# Substitutions at a nanobody interface with an SCP2 domain-containing protein

The site on this target, an SCP2 domain-containing protein from Myxococcia, posed a problem of mixed chemistry. Its largely helical surface placed leucine, valine and alanine beside lysine and arginine, so a binder had to cover nonpolar side chains while accommodating nearby positive charges. All structures and changes in binding described here were computed, not measured.

Target sequence: MTDIFRYWTPEFAEYYVAALNDDAGFQKAARKFEDVITLVCLDTPDGKDVCQTLHIDRGRVRQDLEVEDAPGAMRARPFDKKVTMARTTTPYAIWCRLDRGQMNVAQALVSPDYKVEGPKLKIARSLGVLNALSAVASKLPKSY

Starting binder, a 112-residue nanobody: EVQLVESGGGLVQAGGSLRLSCVASGITVSDAVIAWYRQPPGNERDWVATIFEEKIDYADSVKGRFTVSRDNAKNTLYLQMNSLEPEDTATYYCWDFVNEIWGQGTLVTVSS

Folding the sequences together gives this model.
């Protein structure tokens, strides 16, 4: 039996973090990267809001995952630079477009469809790591 | 206050060329992350290109035909559009990522 998880479920999030830690391309791209990136997905097919915070230490990744019924209280949470370097928020449908290759990360980063919070020039300079994160996610088997 | 003002739009025949300008004030274009977008009549805005530092990224639909450049002395970005097609008909906008500011747009019409 093949376990295929839906994109933006806790099961997929765990699978994704494990894949990041086993991916040589990501570890190379993130070799000099030590920071925290928060990704927020609104209105999943299961009626959830999901906040995934990735703690990246030179290629090693751990996560904190929060799941709430949509619309969740997380939507009103102020950006906190003590918690994360960057927080990116968009609905599930938009995350799926990125994951399916219907937009690239450079486009997504500057898209009004993505709410990007944090030091925006530093985030733009991190594009290589952001590309590597997306590349691992895109190649993992999943449903939508 | 940050402002972006697009200009250079007009009517051009298919196969033709046009250069758009995006004049910035309140920011320095060489330090900015600026995107070109376009909105075809009755449709959503579509991403065209982004410039940040020396890196320029283009949408697949315009790659090879459109070129972004910058004149730092005039604090201006340009979008050189070659080999224009009727599908390029749209209002073209600049977008400043850091300040989240749109320009007013400039209309480009490509006739067959």
């Amino acid at each position: 039996m093949t376990d295929i998880f839906r994109y933006w479920t806790p099961e997929f999030a765990e699978y994704y973090v494990a894949a990041l830690n086993d991916d040589a391309g990501f570890q190379k791209a993130a070799r000099k990267f030590e920071d925290v990136i928060t990704l927020v997905c609104l209105d999943t097919p299961d009626g959830k809001d999901v906040c995934q915070t990735l703690h990246i230490d030179r290629g090693r990744v751990r996560q904190d995952l929060e799941v709430e019924d949509a619309p969740g209280a997380m939507r009103a949470r102020p950006f906190d630079k003590k918690v994360t370097m960057a927080r990116t928020t968009t609905p599930y449908a938009i995350w799926c477009r990125l994951d399916r290759g219907q937009m690239n990360v450079a486009q997504a980063l500057v898209s009004p469809d993505y709410k990007v919070e944090g030091p925006k020039l530093k985030i733009a300079r991190s594009l290589g790591v952001l590309n590597a994160l997306s590349a691992v996610a895109s190649k993992l088997p999943k449903s939508y | 206050e940050v402002q972006l003002v697009e200009s250079g739009g007009g009517l051009v025949q298919a196969g033709g060329s046009l250069r758009l300008s995006c004049v910035a004030s309140g920011i320095t274009v060489s330090d900015a992350v600026i995107a070109w977008y376009r909105q075809p009549p009755g449709n959503e805005r579509d991403w065209v290109a982004t410039i940040f530092e020396e890196k320029i990224d283009y949408a697949d639909s315009v790659k090879g035909r459109f070129t972004v450049s910058r004149d730092n002395a005039k604090n201006t970005l340009y979008l050189q559009m070659n080999s224009l097609e009727p599908e390029d008909t749209a209002t073209y906008y600049c977008w400043d990522f850091v300040n989240e500011i749109w320009g007013q747009g400039t209309l480009v019409t490509v006739s067959s």

Residues were numbered sequentially along each chain, without an antibody numbering scheme. Each step was made on the best design so far and compared with it.

## Step 1: F52→V

In the binder's CDR2, F52 lay against target L121, A124 and R125. Its replacement by valine was predicted to stabilize the complex, and the substitution was carried forward.

V52 retained only target A124, but contacts appeared elsewhere: binder V33 reached A124, and binder Y37 and T50 formed hydrogen bonds to the target backbone at V110 and A106, respectively. Binder W102 lost target P112. Removing the bulky ring may have let the neighbouring residues settle closer.

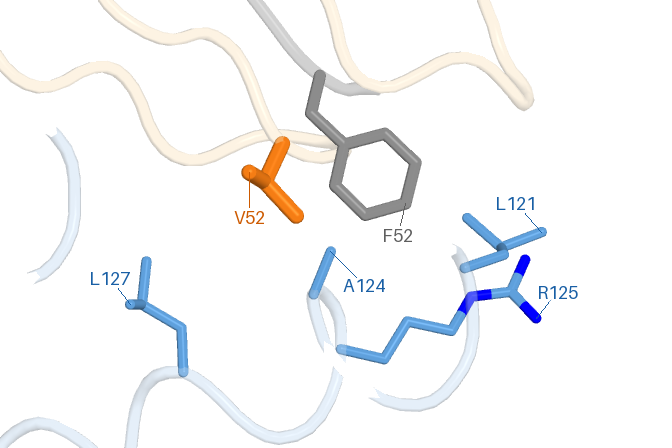
F52→V, with the old side chain in gray, the new one in orange, and target L121, A124, R125 and L127 in blue. Here and below, any dashes link polar atoms that lie close in one sampled model; the text counts only contacts that most of the models share.

## Step 2: A35→G + D57→G + E100→V

Binder A35 touched target V110, binder D57 touched target A106, and binder E100 formed a salt bridge with target K120. With two glycines and a valine in their places, predicted affinity was severely compromised.

No reliable binding pose emerged. Lost side-chain contacts, added backbone flexibility and the missing charge pair could each have contributed.

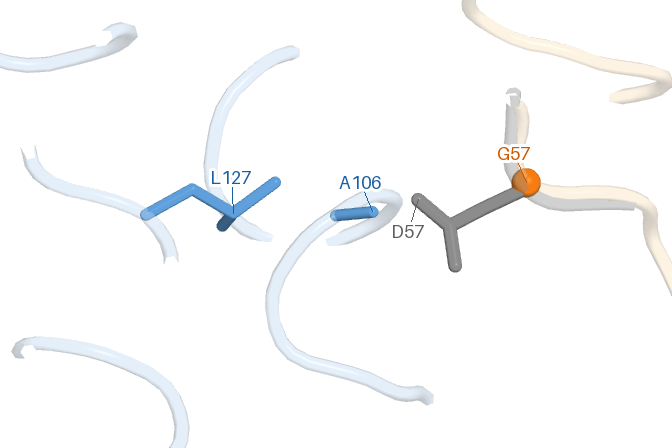
D57→G near target A106 and L127, with the variant overlaid on the earlier design's pose.

## Step 3: D31→N + E53→S + Y58→L

Binder D31 and Y58 only grazed target L121 and N104, respectively, whereas binder E53 lay along target R125 and formed a salt bridge with it. The triple change was predicted to hurt binding greatly.

N31 remained marginal, and neither S53 nor L58 held a consistent contact. Leaving target R125 without its partner was a plausible cause, although that effect was not isolated.

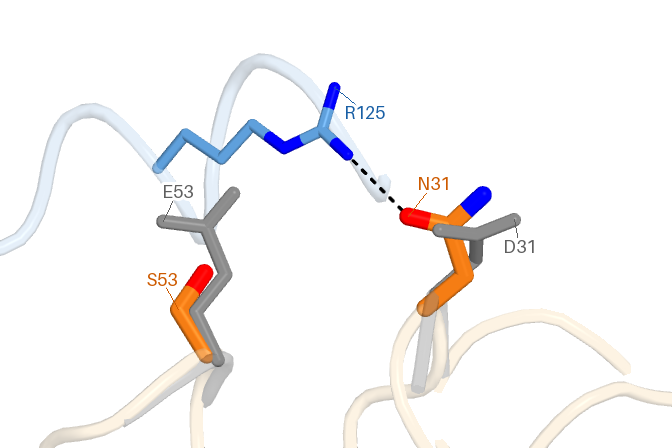
E53→S and D31→N, shown with target R125.

## Step 4: V33→L + F97→Y

Binder V33 in CDR1 contacted target A124, while binder F97 in CDR3 sat among target L109, V110, V116 and K120. Leucine and tyrosine at these positions strongly destabilized the modelled complex.

The variant could not be placed with confidence. The tyrosine hydroxyl may have been poorly tolerated in largely nonpolar surroundings, or the longer leucine may have crowded the interface.

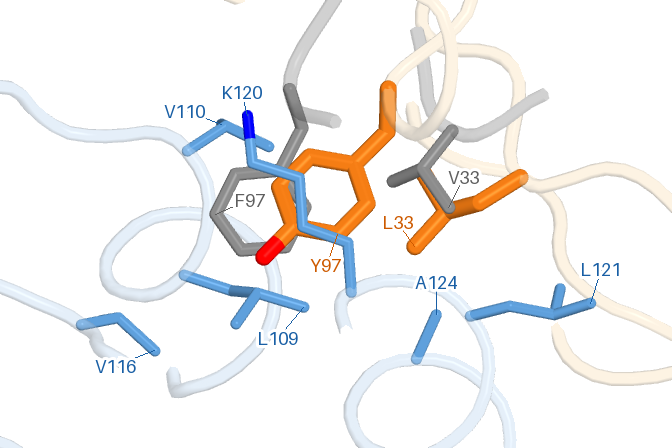
F97→Y and V33→L, with target L109, V110, V116, K120, L121 and A124.

## Step 5: F97→M

Methionine replaced the binder ring that occupied the pocket formed by target L109, V110, V116 and K120. Introduced alone, it lowered the predicted affinity.

M97 reached target L109 and K120 but neither valine. A flexible, unbranched chain apparently covered less of the pocket than a broad ring, despite being hydrophobic.

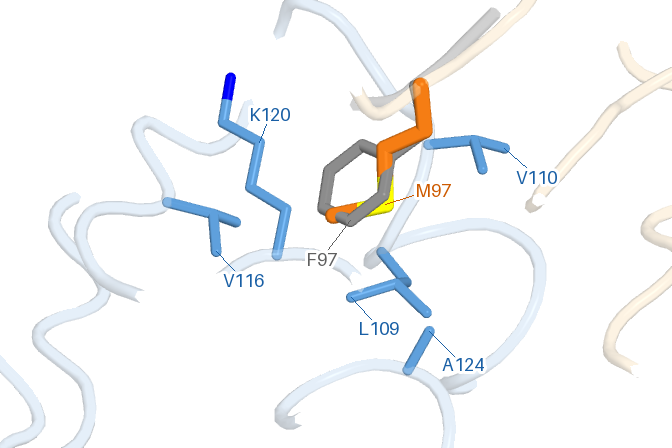
F97→M among target L109, V110, V116, K120 and A124.

## Step 6: F97→L

Binder F97, in contact with the same target pocket, was next exchanged for leucine. The change was predicted to hurt binding.

Like methionine, L97 kept target L109 and K120 and lost V110 and V116. The agreement between these single substitutions suggested that the pocket required size and shape as well as nonpolar character.

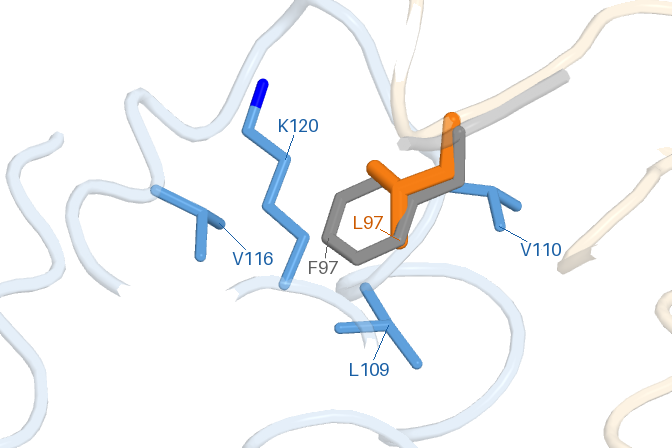
F97→L beside target L109, V110, V116 and K120.

## Step 7: T50→S + F97→A + V98→E

In the binder, T50 was hydrogen-bonded to the backbone of target A106, F97 filled the pocket, and V98 rested against target L121. Together, the three substitutions were computed to destabilize the complex severely.

No dependable pose was obtained. Alanine probably left the pocket largely empty, and glutamate would have brought a charge next to a leucine, but their effects could not be separated.

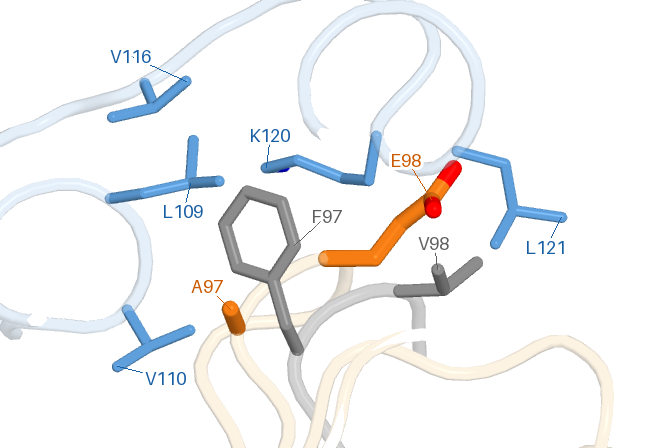
F97→A and V98→E, with target L109, V110, V116, K120 and L121.

## Step 8: V33→I + E53→M

Binder V33 met target A124, and binder E53 paired with target R125. With isoleucine and methionine introduced, the expected affinity fell sharply.

Both new residues kept those neighbours, but the salt bridge disappeared. Binder W47 also lost target N104, and binder T50 lost its hydrogen bond to target A106. The penalty may have reflected uncompensated loss of the charge pair, or displacement by the larger residue at position 33.

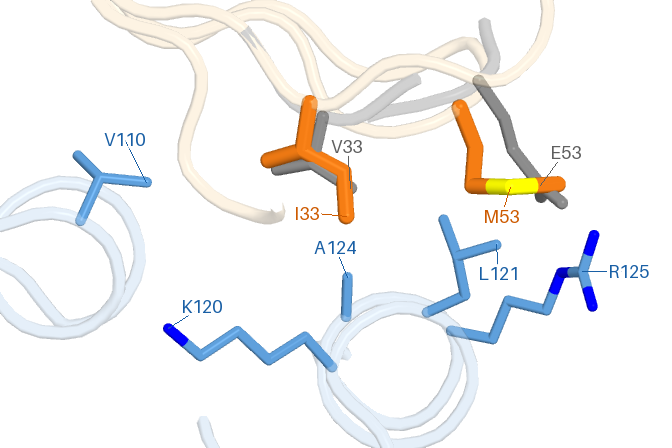
V33→I and E53→M, with target V110, K120, L121, A124 and R125.

## Step 9: D31→A + F97→W

Binder D31 lay at the fringe of target L121, and binder F97 spanned the pocket. The change to alanine and tryptophan hurt predicted binding.

W97 preserved the pocket contacts, hydrogen-bonded to the backbone of target L109, and bonded through its own backbone to target K120, which binder V98 now also touched. However, binder V33, E53 and W95 lost their packing against target A124, R125 and V110, respectively. These losses may have outweighed the local gains.

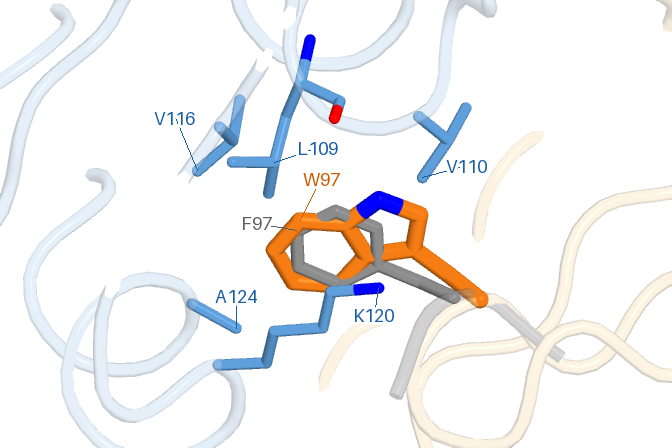
F97→W among target L109, V110, V116, K120 and A124.

## Step 10: E53→T + F97→W + V98→Y

These substitutions altered the binder's salt bridge to target R125, its ring in the pocket and its contact with target L121. The combination was predicted to destabilize the complex markedly.

Its binding geometry was uncertain. Two enlarged, adjacent aromatic residues may have overfilled the space around CDR3, while threonine could not supply the charge of E53.

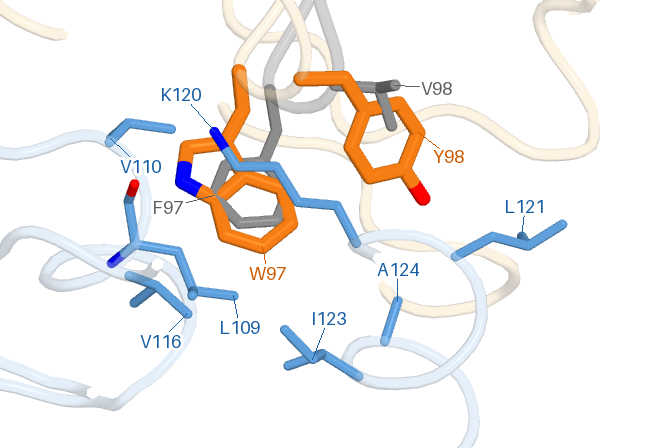
F97→W and V98→Y, with target L109, V110, V116, K120, L121, I123 and A124.

## Step 11: A35→F + F97→L + V98→A

Binder A35, F97 and V98 contacted target V110, the pocket and target L121, respectively. Enlarging the first and shrinking the other two compromised the computed affinity.

The binder shifted on the target. F35 met target A106 and L109, L97 touched target L109 and K120, and A98 moved to K120. Binder Y37 transferred its hydrogen bond from the target backbone at V110 to A106, and binder W47 lost target N104 and Q107. The new ring may have supported an alternative, less favorable arrangement.

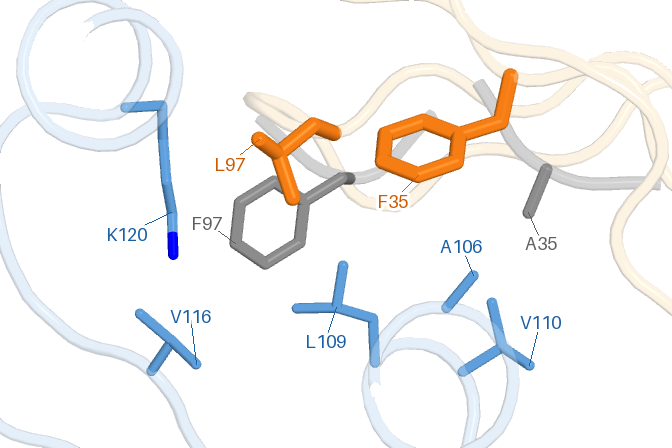
F97→L and A35→F, with target A106, L109, V110, V116 and K120.

## Step 12: V98→A

Binder V98, which leaned against target L121, was shortened to alanine. This single change was predicted to hurt binding severely.

A98 merely brushed target K120. Binder W47 and E53 lost packing against target N104 and R125, and binder T50 lost its hydrogen bond to target A106. The nonpolar contact with L121 thus appeared to help position the wider interface.

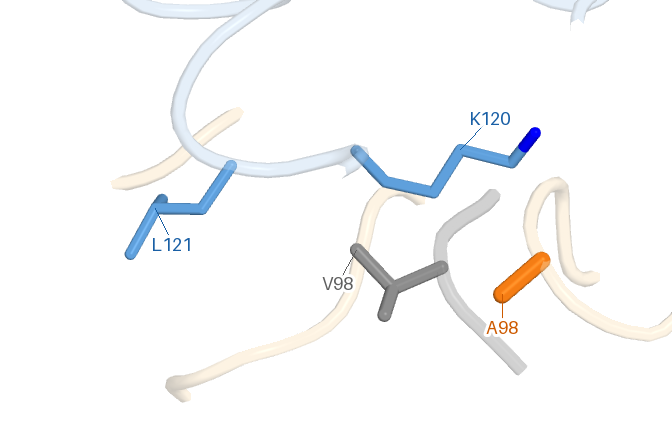
V98→A beside target K120 and L121.

## Step 13: D31→N + T50→V + F97→V

In the binder, D31 skimmed target L121, T50 bonded to the backbone of target A106, and F97 occupied the pocket. Asparagine and two valines greatly destabilized the predicted complex.

No trustworthy pose was available to explain the result. Since leucine and methionine had already failed to span the pocket, the still shorter V97 was a likely contributor.

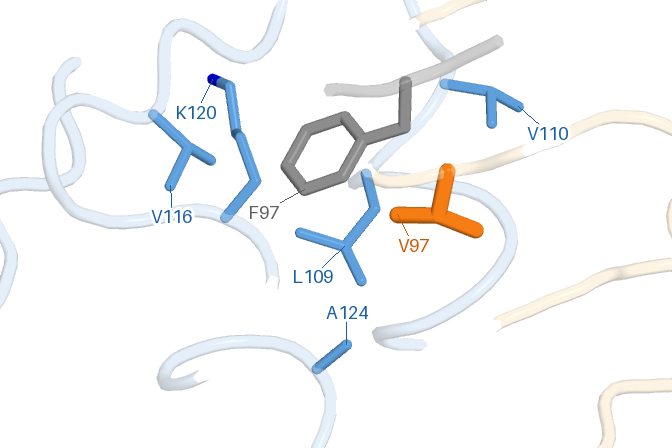
F97→V among target L109, V110, V116, K120 and A124.

## Step 14: W95→Y + F97→W

Binder W95 lay against target V110, which also bordered the pocket holding binder F97. Introduced together, tyrosine and tryptophan improved the predicted affinity, and both joined V52 in the best design so far.

Y95 made only slight contact with target V110. W97 covered the pocket, with a hydrogen bond to the backbone of target L109 and another from its own backbone to target K120. Binder V98 also gained K120. The losses elsewhere seen in step 9 did not recur, perhaps because the smaller residue at 95 made room for the indole, although the two variants also differed at position 31.

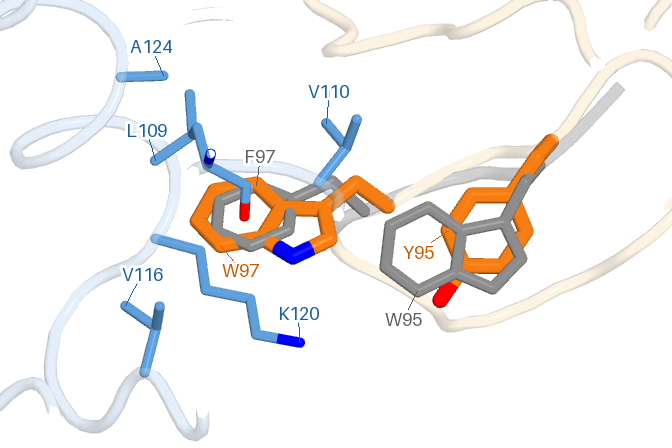
F97→W and W95→Y, with target L109, V110, V116, K120 and A124.

## Step 15: E53→W + W97→L

Binder E53 held its salt bridge to target R125, and binder W97 provided both packing and hydrogen bonds at the pocket. Changing them to tryptophan and leucine was computed to hurt binding greatly.

The variant had no well-defined pose. Leucine lacked both the area and the hydrogen-bond donor of the indole, and a bulky W53 may have added to the penalty.

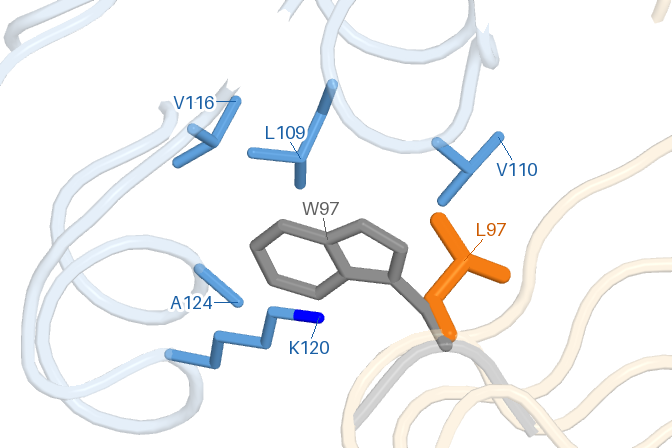
W97→L with target L109, V110, V116, K120 and A124, the variant being superposed on the earlier design's pose.

## Step 16: T50→V + E53→L + V98→I

Binder T50 touched target A106 and bonded to its backbone, binder E53 paired with target R125, and binder V98 contacted target K120 and L121. The three substitutions were predicted to stabilize the complex and were all retained.

V50 lay against target A106 and V110, L53 against target A124 and R125, and I98 kept the partners of valine. Binder V52 and D57 gained target L127 and N104, while binder V33, Y37 and W47 lost packing against target A124, V110 and N104. Broader nonpolar coverage may have compensated for the lost hydrogen bond and salt bridge, since the aliphatic stem of arginine can accept a hydrophobic partner. No single substitution could be credited.

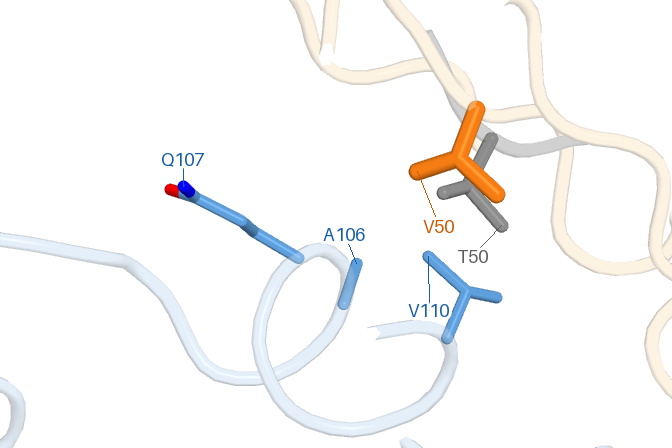
T50→V beside target A106, Q107 and V110.

## Step 17: W97→F

Binder W97, which filled the pocket and was hydrogen-bonded to target L109 and K120, was returned to phenylalanine. Predicted affinity was severely compromised.

F97 still contacted target L109, V110, V116 and K120, but the hydrogen bonds were gone. Binder L53, K55 and I98 also lost target A124, L127 and K120, respectively. This isolated the value of tryptophan in this background, where it probably fixed the position of the surrounding loops.

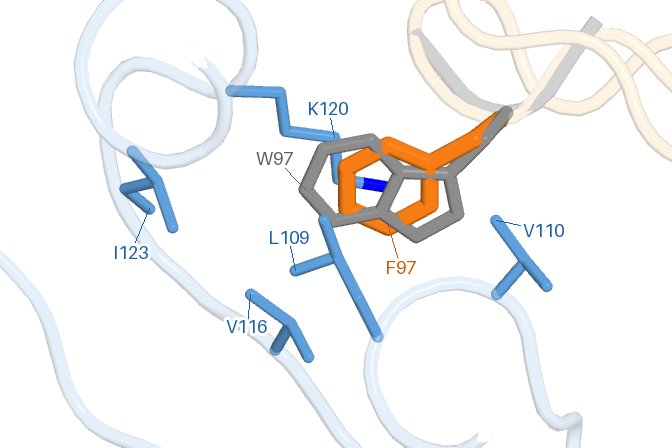
W97→F among target L109, V110, V116, K120 and I123.

## The resulting design and the preferences of the site

The best design overall came from step 16 and carried T50→V + F52→V + E53→L + W95→Y + F97→W + V98→I. Its predicted binding was far better than that of the starting nanobody, and its interface was modelled with confidence.

Final sequence: EVQLVESGGGLVQAGGSLRLSCVASGITVSDAVIAWYRQPPGNERDWVAVIVLEKIDYADSVKGRFTVSRDNAKNTLYLQMNSLEPEDTATYYCYDWINEIWGQGTLVTVSS

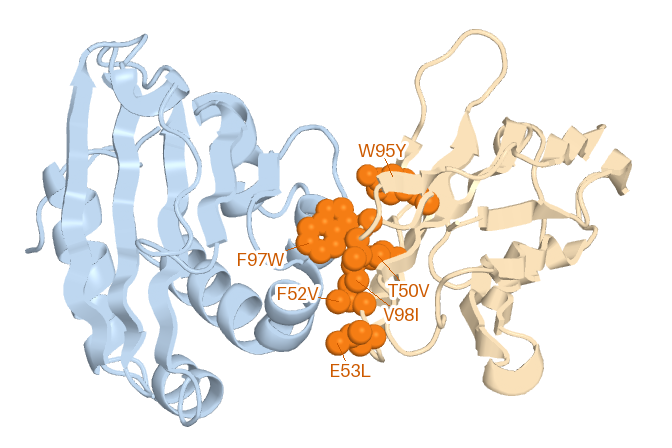
The whole final complex, with the target in pale blue, the binder in pale orange and the side chains that differ from the start as orange spheres.

The predictions favored a large aromatic anchor at binder position 97, in the pocket of target L109, V110, V116 and K120. Tryptophan, which also bonded to the target backbone, was preferred alongside Y95, but neither variant that paired it with W95 improved. Position 98 favored a branched hydrophobic residue, valine or isoleucine, against target L121.

In CDR2, the predictions favored compact aliphatic side chains: valine at 52 against target A124 and L127 and, as a set with I98, valine at 50 near target A106 and V110 and leucine at 53 along target A124 and R125. Binder A35, Y37, W47, K55 and D57 and the salt bridge from E100 to target K120 completed the interface, although none was tested alone.

The clearest changes to avoid were a smaller or nonaromatic residue at 97 and alanine at 98. Variants that enlarged position 33 or introduced glycines at 35 and 57 also fared poorly, though always with other substitutions present. Giving up the salt bridge at 53 was favored only in the combination that extended nonpolar contact around it.